# Fitting a helical minibinder to an interleukin-1 receptor-like surface

How do you cover a greasy patch of protein when polar and charged groups are scattered around it? Nonpolar side chains need a close fit, while any polar group that loses its water needs a new partner. That is our problem on this target, an interleukin-1 receptor type 2-like protein from Euacanthomorphacea.

The target sequence, possibly just one domain: MKLTRVFTALGSFCFLLSPASTGSQEESPEIIGPDRIQLKARPGKRLVLHCKAYPKCEDDQTLIYWLVNGSFPEDTFTNGRVAETKESTSEGGTILQRSLVLKNVTSEDLRSTFICVVTNPVGIAQKHITLKATIRKRLTERHCSNKV

Our starting design, a two-helix minibinder of 69 residues: MSLEEMERLLEAALQQAIDMTAELRAYHRYLMRMGPYEPAEKAFRLGEDWSERAGMFAEILAEVREEMQ

Modelled complex:
Amino acid sequence: MKLTRVFTALGSFCFLLSPASTGSQEESPEIIGPDRIQLKARPGKRLVLHCKAYPKCEDDQTLIYWLVNGSFPEDTFTNGRVAETKESTSEGGTILQRSLVLKNVTSEDLRSTFICVVTNPVGIAQKHITLKATIRKRLTERHCSNKV
Amino acid sequence: MSLEEMERLLEAALQQAIDMTAELRAYHRYLMRMGPYEPAEKAFRLGEDWSERAGMFAEILAEVREEMQ
Repeated sequence: MKLTRVFTALGSFCFLLSPASTGSQEESPEIIGPDRIQLKARPGKRLVLHCKAYPKCEDDQTLIYWLVNGSFPEDTFTNGRVAETKESTSEGGTILQRSLVLKNVTSEDLRSTFICVVTNPVGIAQKHITLKATIRKRLTERHCSNKV
Repeated sequence: MSLEEMERLLEAALQQAIDMTAELRAYHRYLMRMGPYEPAEKAFRLGEDWSERAGMFAEILAEVREEMQ
């Protein structure tokens, strides 16, 4: 048997099938919005981080999940303070989404990177979120308005 | 395309498939360890798809390397 013939056929098969799909293309997933953002957050308040993506492949082959500093949220925060919602679809199944809920923002969260990962058979997409503390401007007024 | 170019492309594709397999197997193990918060079937299936692809690339790469000798 000529191994060159088998090899050439396999190589041609992979080349032809990948670029010559029937006008319906499978691609790496696409996360909606910028891939790096910084959000304002108030310490001690609830915060929900959103991740929405076009799966760009056939049904049921796409995963969406969250990491915190490269680790799974439940491994980092064992008390349930930081937890994923269930994945869901919207707009007739064309958008996959999953959120991460911080019940209350801590100083550790302000030093963390929250990463949404979306994976399909073609590739991977990631969204990186960092937080910046928001401080209310009314501290001076509260101090000065200490009246009856 | 030359055998050397084909070898290079197959090496890259094989490495990507190995990395994807490892990541998806880690996520599957995590989901199984936490008790099914979400069904782990999708992570397992996707990891096995990438593993099968890695095996295919490794076999073709071995044939290319044999032809180069």

Nothing here is measured: every structure and outcome is a computed prediction. At each step, a script makes one change to the best design so far, which we call the baseline.

## E38W

We begin in helix 2, where binder E38, with no steady target contact, becomes tryptophan. Once E38W is introduced, the predicted interaction persists essentially unaltered. The large ring finds no partner either, and we keep glutamate.

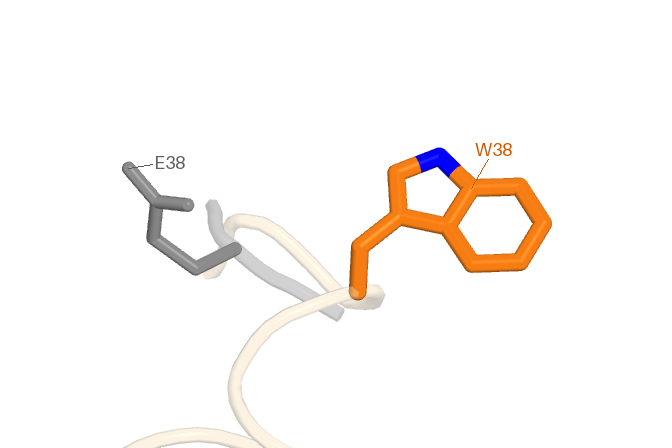
E38W, with the old binder laid onto the new pose, the old side chain gray and the new orange; target residues, blue in close-ups, are too distant to appear. Here and below, any dashes link polar atoms that lie close in one sampled model; the discussion ignores those that don't recur across predictions.

## A43L

Binder A43, in helix 2, just grazes target L63. Changing it to leucine is likely very detrimental to binding, relative to the baseline. The variant has no reliable pose, so we can only infer that there is too little room for leucine. Alanine stays.

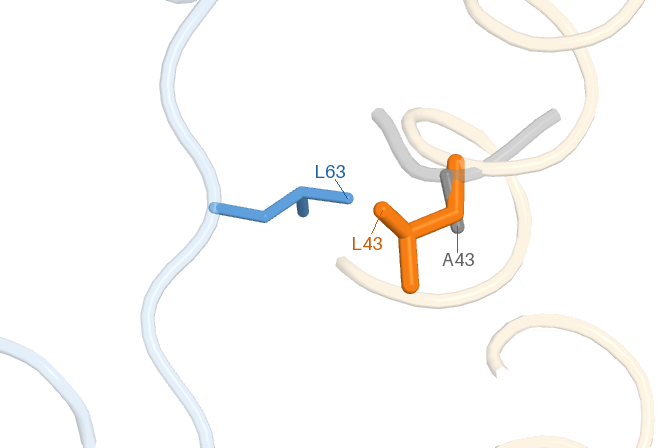
A43L laid onto the earlier design's pose, beside target L63.

## L9A

Now binder L9, in helix 1 and without a steady target contact, shrinks to alanine. The binder with L9A is predicted to outbind the baseline, and we carry it forward.

The alanine and neighboring binder L10 both meet target F13, and binder F57 reaches target L16. Meanwhile, binder M6 and K42 release target F7 and D60, respectively. Perhaps removing bulk lets the target helix bearing F13 settle differently.

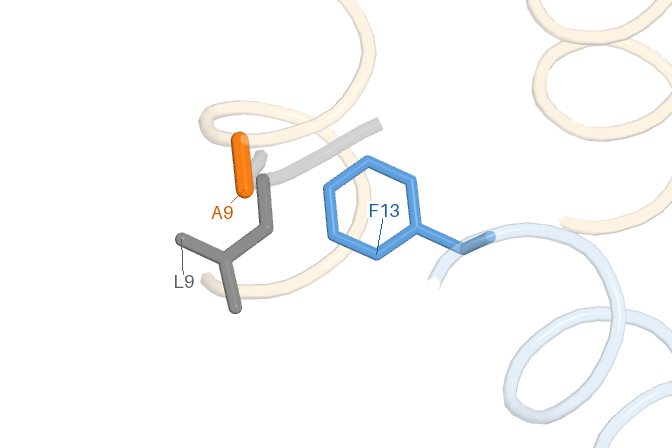
L9A with target F13.

## L3I

Binder L3, at the start of helix 1, currently rests against target V6. Swapping in isoleucine renders the binder neither more nor less potent in the prediction. Isoleucine holds no steady contact, and binder F57 leaves target F13, apparently at little cost. We keep leucine.

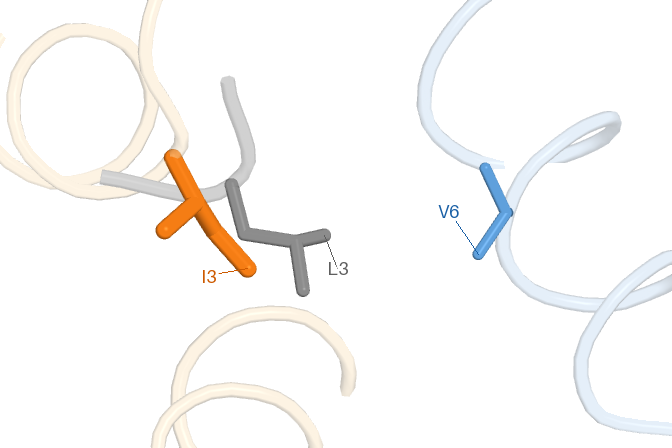
L3I with target V6.

## M20Q

Binder M20, midway along helix 1, lies against target T119 and I124. It becomes glutamine, similar in length but polar. This variant is expected to gain affinity, and becomes the baseline.

Glutamine preserves that packing and adds a hydrogen bond to target T119. Binder Q16, E23 and L46 also gain packing against target I124, Y65 and N120, respectively. The likely lesson is that an amide can cover this surface while satisfying a hydroxyl that methionine serves poorly.

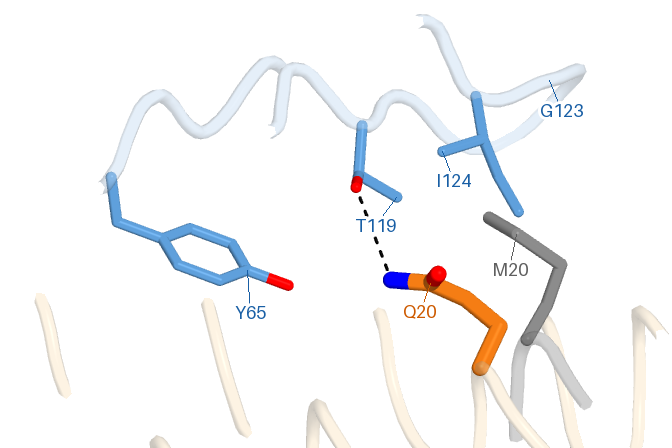
M20Q with target Y65, T119, G123 and I124.

## Y30V

Further along helix 1, binder Y30 touches target F72 and E74 and hydrogen-bonds to the latter. We replace it with valine. The predicted verdict on affinity: improved, so valine is carried forward.

It touches the same residues without the hydrogen bond, while far away, binder E63 and E66 form salt bridges with target R5 and K2. A compact side chain may let the whole binder seat better, though the local contacts alone don't explain the gain.

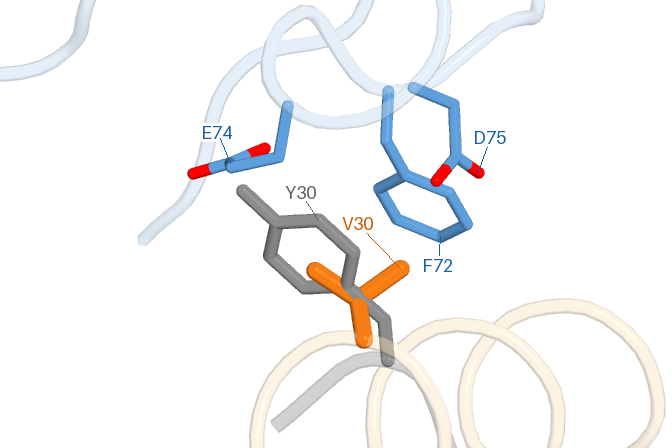
Y30V with target F72, E74 and D75.

## I60M

Binder I60, in helix 2, sits against target A9. Once methionine is introduced, the modelled interaction stays about as strong. That contact survives, and binder L24 picks up target Y65. Either nonpolar side chain seems adequate, and isoleucine remains.

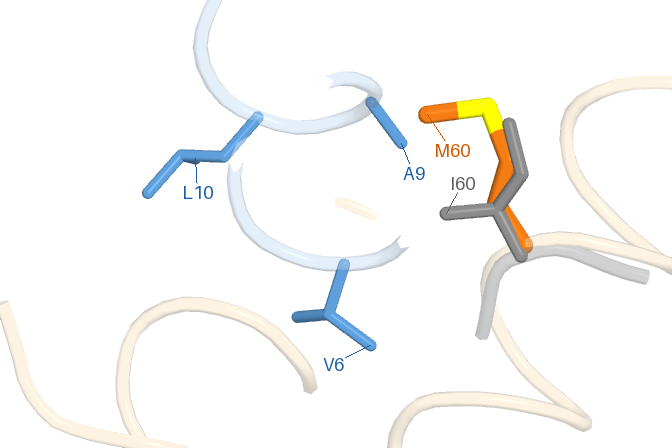
I60M with target V6, A9 and L10.

## A26W

Binder A26, in helix 1, leans on target F72. Enlarging it to tryptophan is likely detrimental to binding. Yet the ring still touches target F72 and adds a hydrogen bond to target D75. Over on helix 2, binder K42 loses its packing against target T62, so the bulk may disturb the wider fit. We keep alanine.

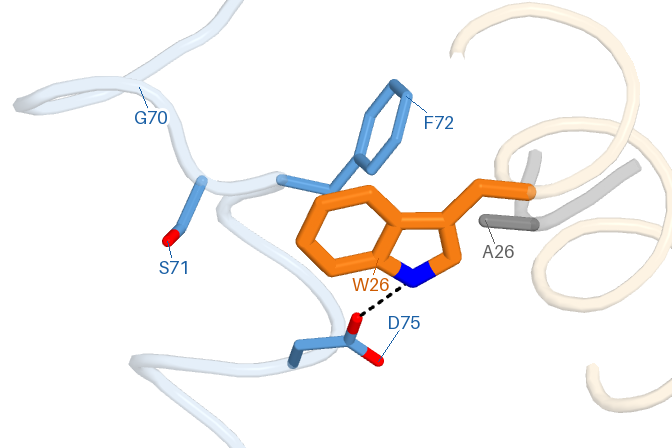
A26W with target G70, S71, F72 and D75.

## V64I

Late in helix 2, binder V64 has no lasting target partner. The binder with isoleucine here is predicted to match the baseline. Isoleucine brushes target A9, and the salt bridges from binder E63 and E66 disappear, suggesting that they contribute little. Valine stays.

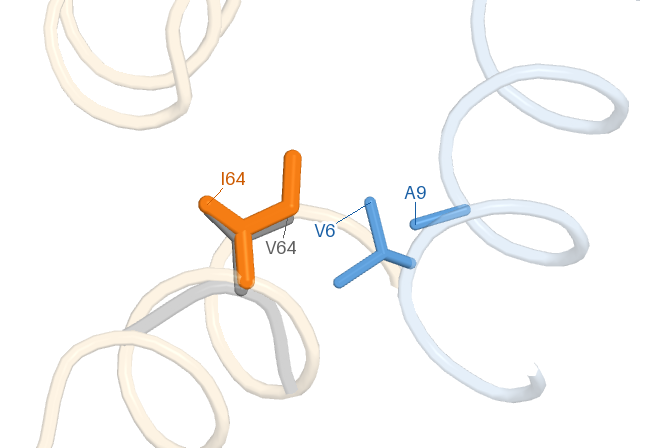
V64I with target V6 and A9.

## E59Q

Binder E59, also in helix 2 and unengaged, loses its charge by becoming glutamine. This leaves computed binding potency about where it was. Glutamine is equally unengaged, which probably explains why. Elsewhere, binder D49 meets target P121 and binder E66 loses its bridge to target K2. The baseline stands.

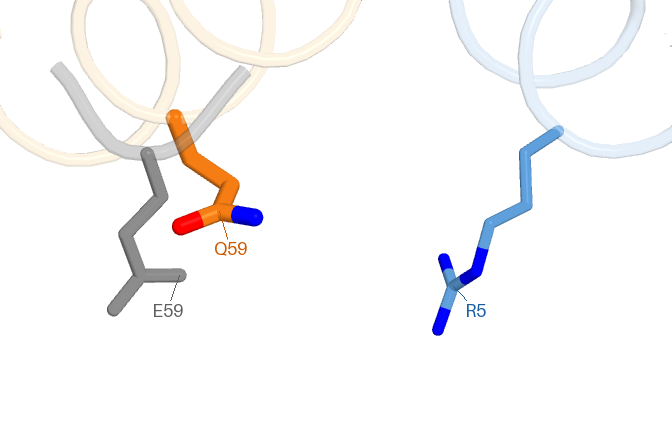
E59Q with target R5.

## L24G

Binder L24, in helix 1, only skims target L63, Y65 and T119. Glycine removes its side chain altogether. The variant is expected to lose a great deal of affinity, so leucine stays.

Glycine makes no steady contact, and the pose shifts. Some contacts appear, including binder Q20 against target P121, but binder L10, Q16 and Q20 lose their links to target F13, I124 and Y65, respectively. Leucine probably supports the surrounding interface, whereas glycine leaves a cavity and loosens the helix.

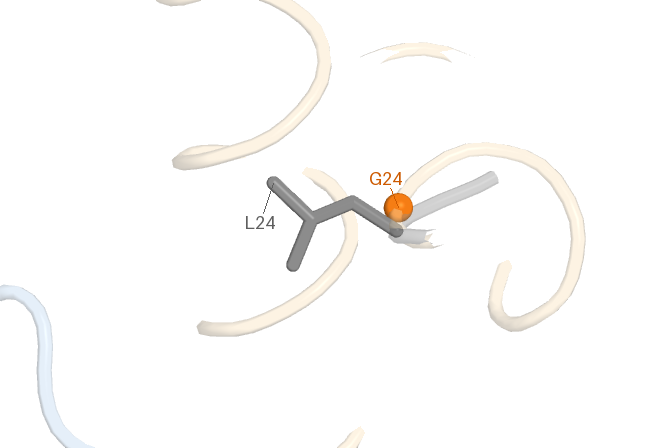
L24G, with the old binder laid onto the new pose and no target residue near enough to draw.

## L46A

Binder L46, in helix 2, nestles against target L63, N120 and P121. We trim it to alanine. The predicted verdict on affinity: severely compromised. No trustworthy pose emerges, plausibly because a methyl group cannot span the surface that leucine covers. We retain leucine.

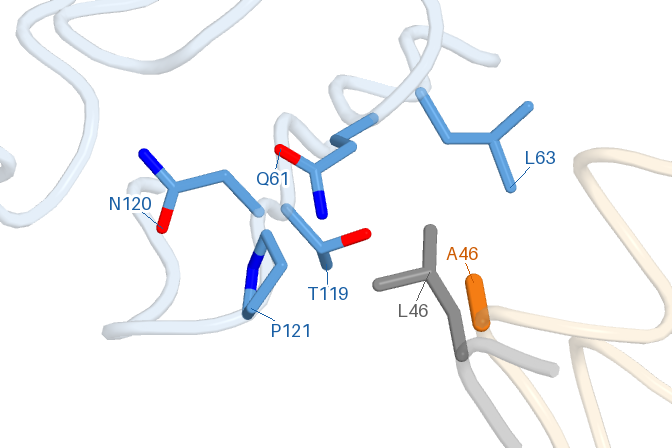
L46A with target Q61, L63, T119, N120 and P121.

## E63V

Binder E63, late in helix 2, pairs its charge with target R5. Once valine is introduced, the predicted interaction holds roughly steady. Valine lies against target R5 and A9, while binder E66 loses its bridge to target K2. Nonpolar contact may substitute for charge pairing here, and the baseline is unchanged.

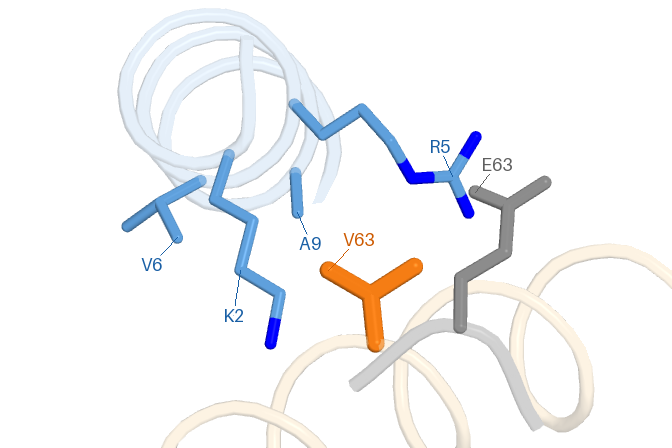
E63V with target K2, R5, V6 and A9.

## P39R

Binder P39, near the start of helix 2, has no steady hold on the target. Changing it to arginine is likely beneficial for binding, and gives us a new baseline.

Arginine stretches along target L63 and R98, hydrogen-bonds to the backbone of target I64, and forms a salt bridge with target E87. There are costs: it brings positive charge near target R98, binder Y27 loses its hydrogen bond to that residue, and binder K42 loses packing against target Q61 and T62. Presumably the new interactions outweigh them.

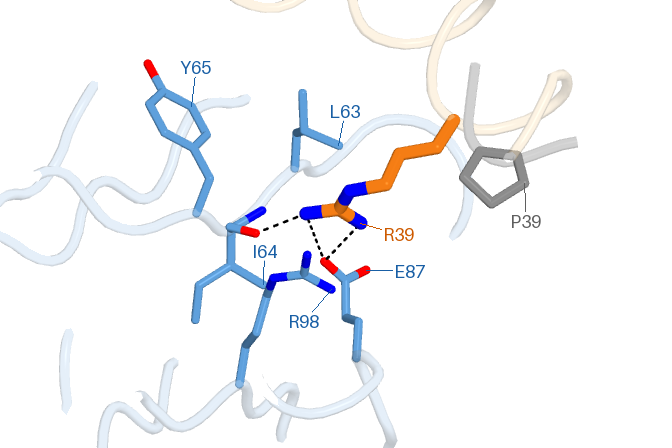
P39R with target L63, I64, Y65, E87 and R98.

## W50L

Binder W50, in helix 2, covers target T119, V122, G123 and I124, and hydrogen-bonds to the backbone of target N120. The binder with leucine here is predicted to underperform the baseline.

Leucine keeps no steady contact, probably because it lacks the ring's reach and its hydrogen-bond donor. Binder R53 gains hydrogen bonds to the target backbone at P121 and V122, apparently without making up the loss. Tryptophan stays.

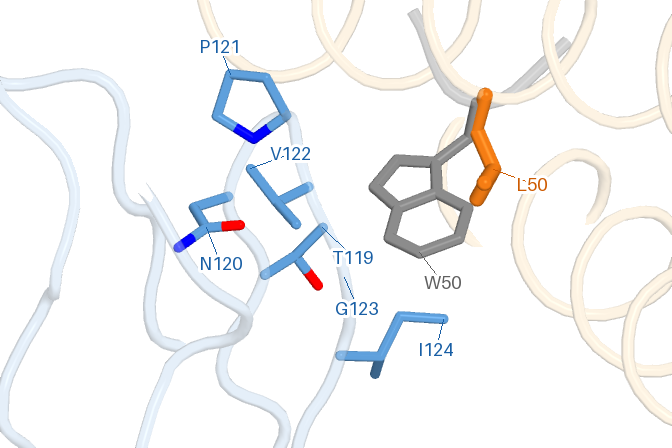
W50L with target T119, N120, P121, V122, G123 and I124.

## E66Q

In the current baseline, binder E66, near the end of helix 2, has no stable target contact. Changing it to glutamine makes the modelled binder neither more nor less potent. Glutamine finds no partner either, so this charge seems unimportant. We keep glutamate.

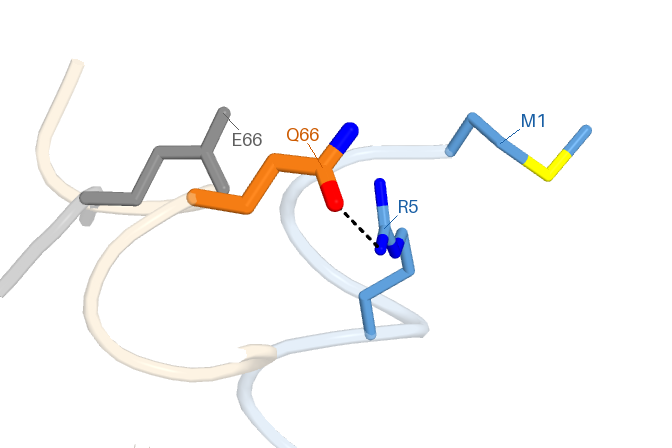
E66Q with target M1 and R5.

## L9A, M20Q, Y30V and P39R together

Our best design carries these four changes. Its interface is confidently modelled, and it is predicted to bind far better than the start.

Its sequence: MSLEEMERALEAALQQAIDQTAELRAYHRVLMRMGPYERAEKAFRLGEDWSERAGMFAEILAEVREEMQ

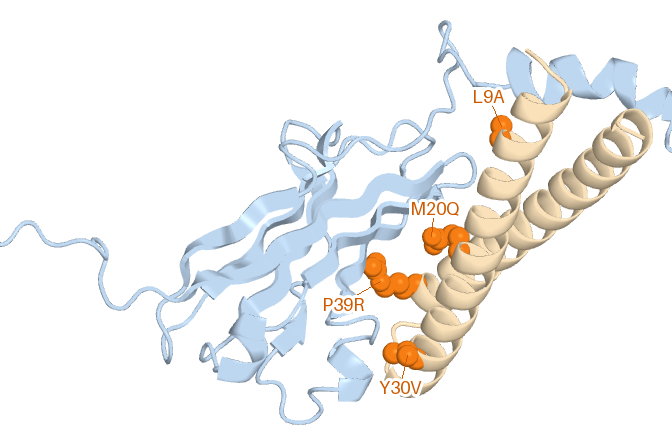
The final complex, with the target pale blue, the binder pale orange, and side chains that differ from the start as orange spheres.

So what does this target want? The predictions favor a nonpolar center, with binder L46 against target L63 and P121, the broad ring of binder W50 over target V122 to I124, and binder L24 in support. Binder Y27 covers target L63, Y65 and F72, although no step tests it.

Around that center, they favor well-placed polar groups: an amide at binder position 20 for target T119 and Y65, and arginine at binder position 39 for target E87 and the I64 backbone. Binder positions 9, 26, 30 and 43 do better with small side chains than with the larger ones tried.

The predictions argue against crowding binder positions 26 and 43, or cutting down 24, 46 and 50. They also give little reason to chase salt bridges at the far end of helix 2, which can disappear with little effect on predicted binding.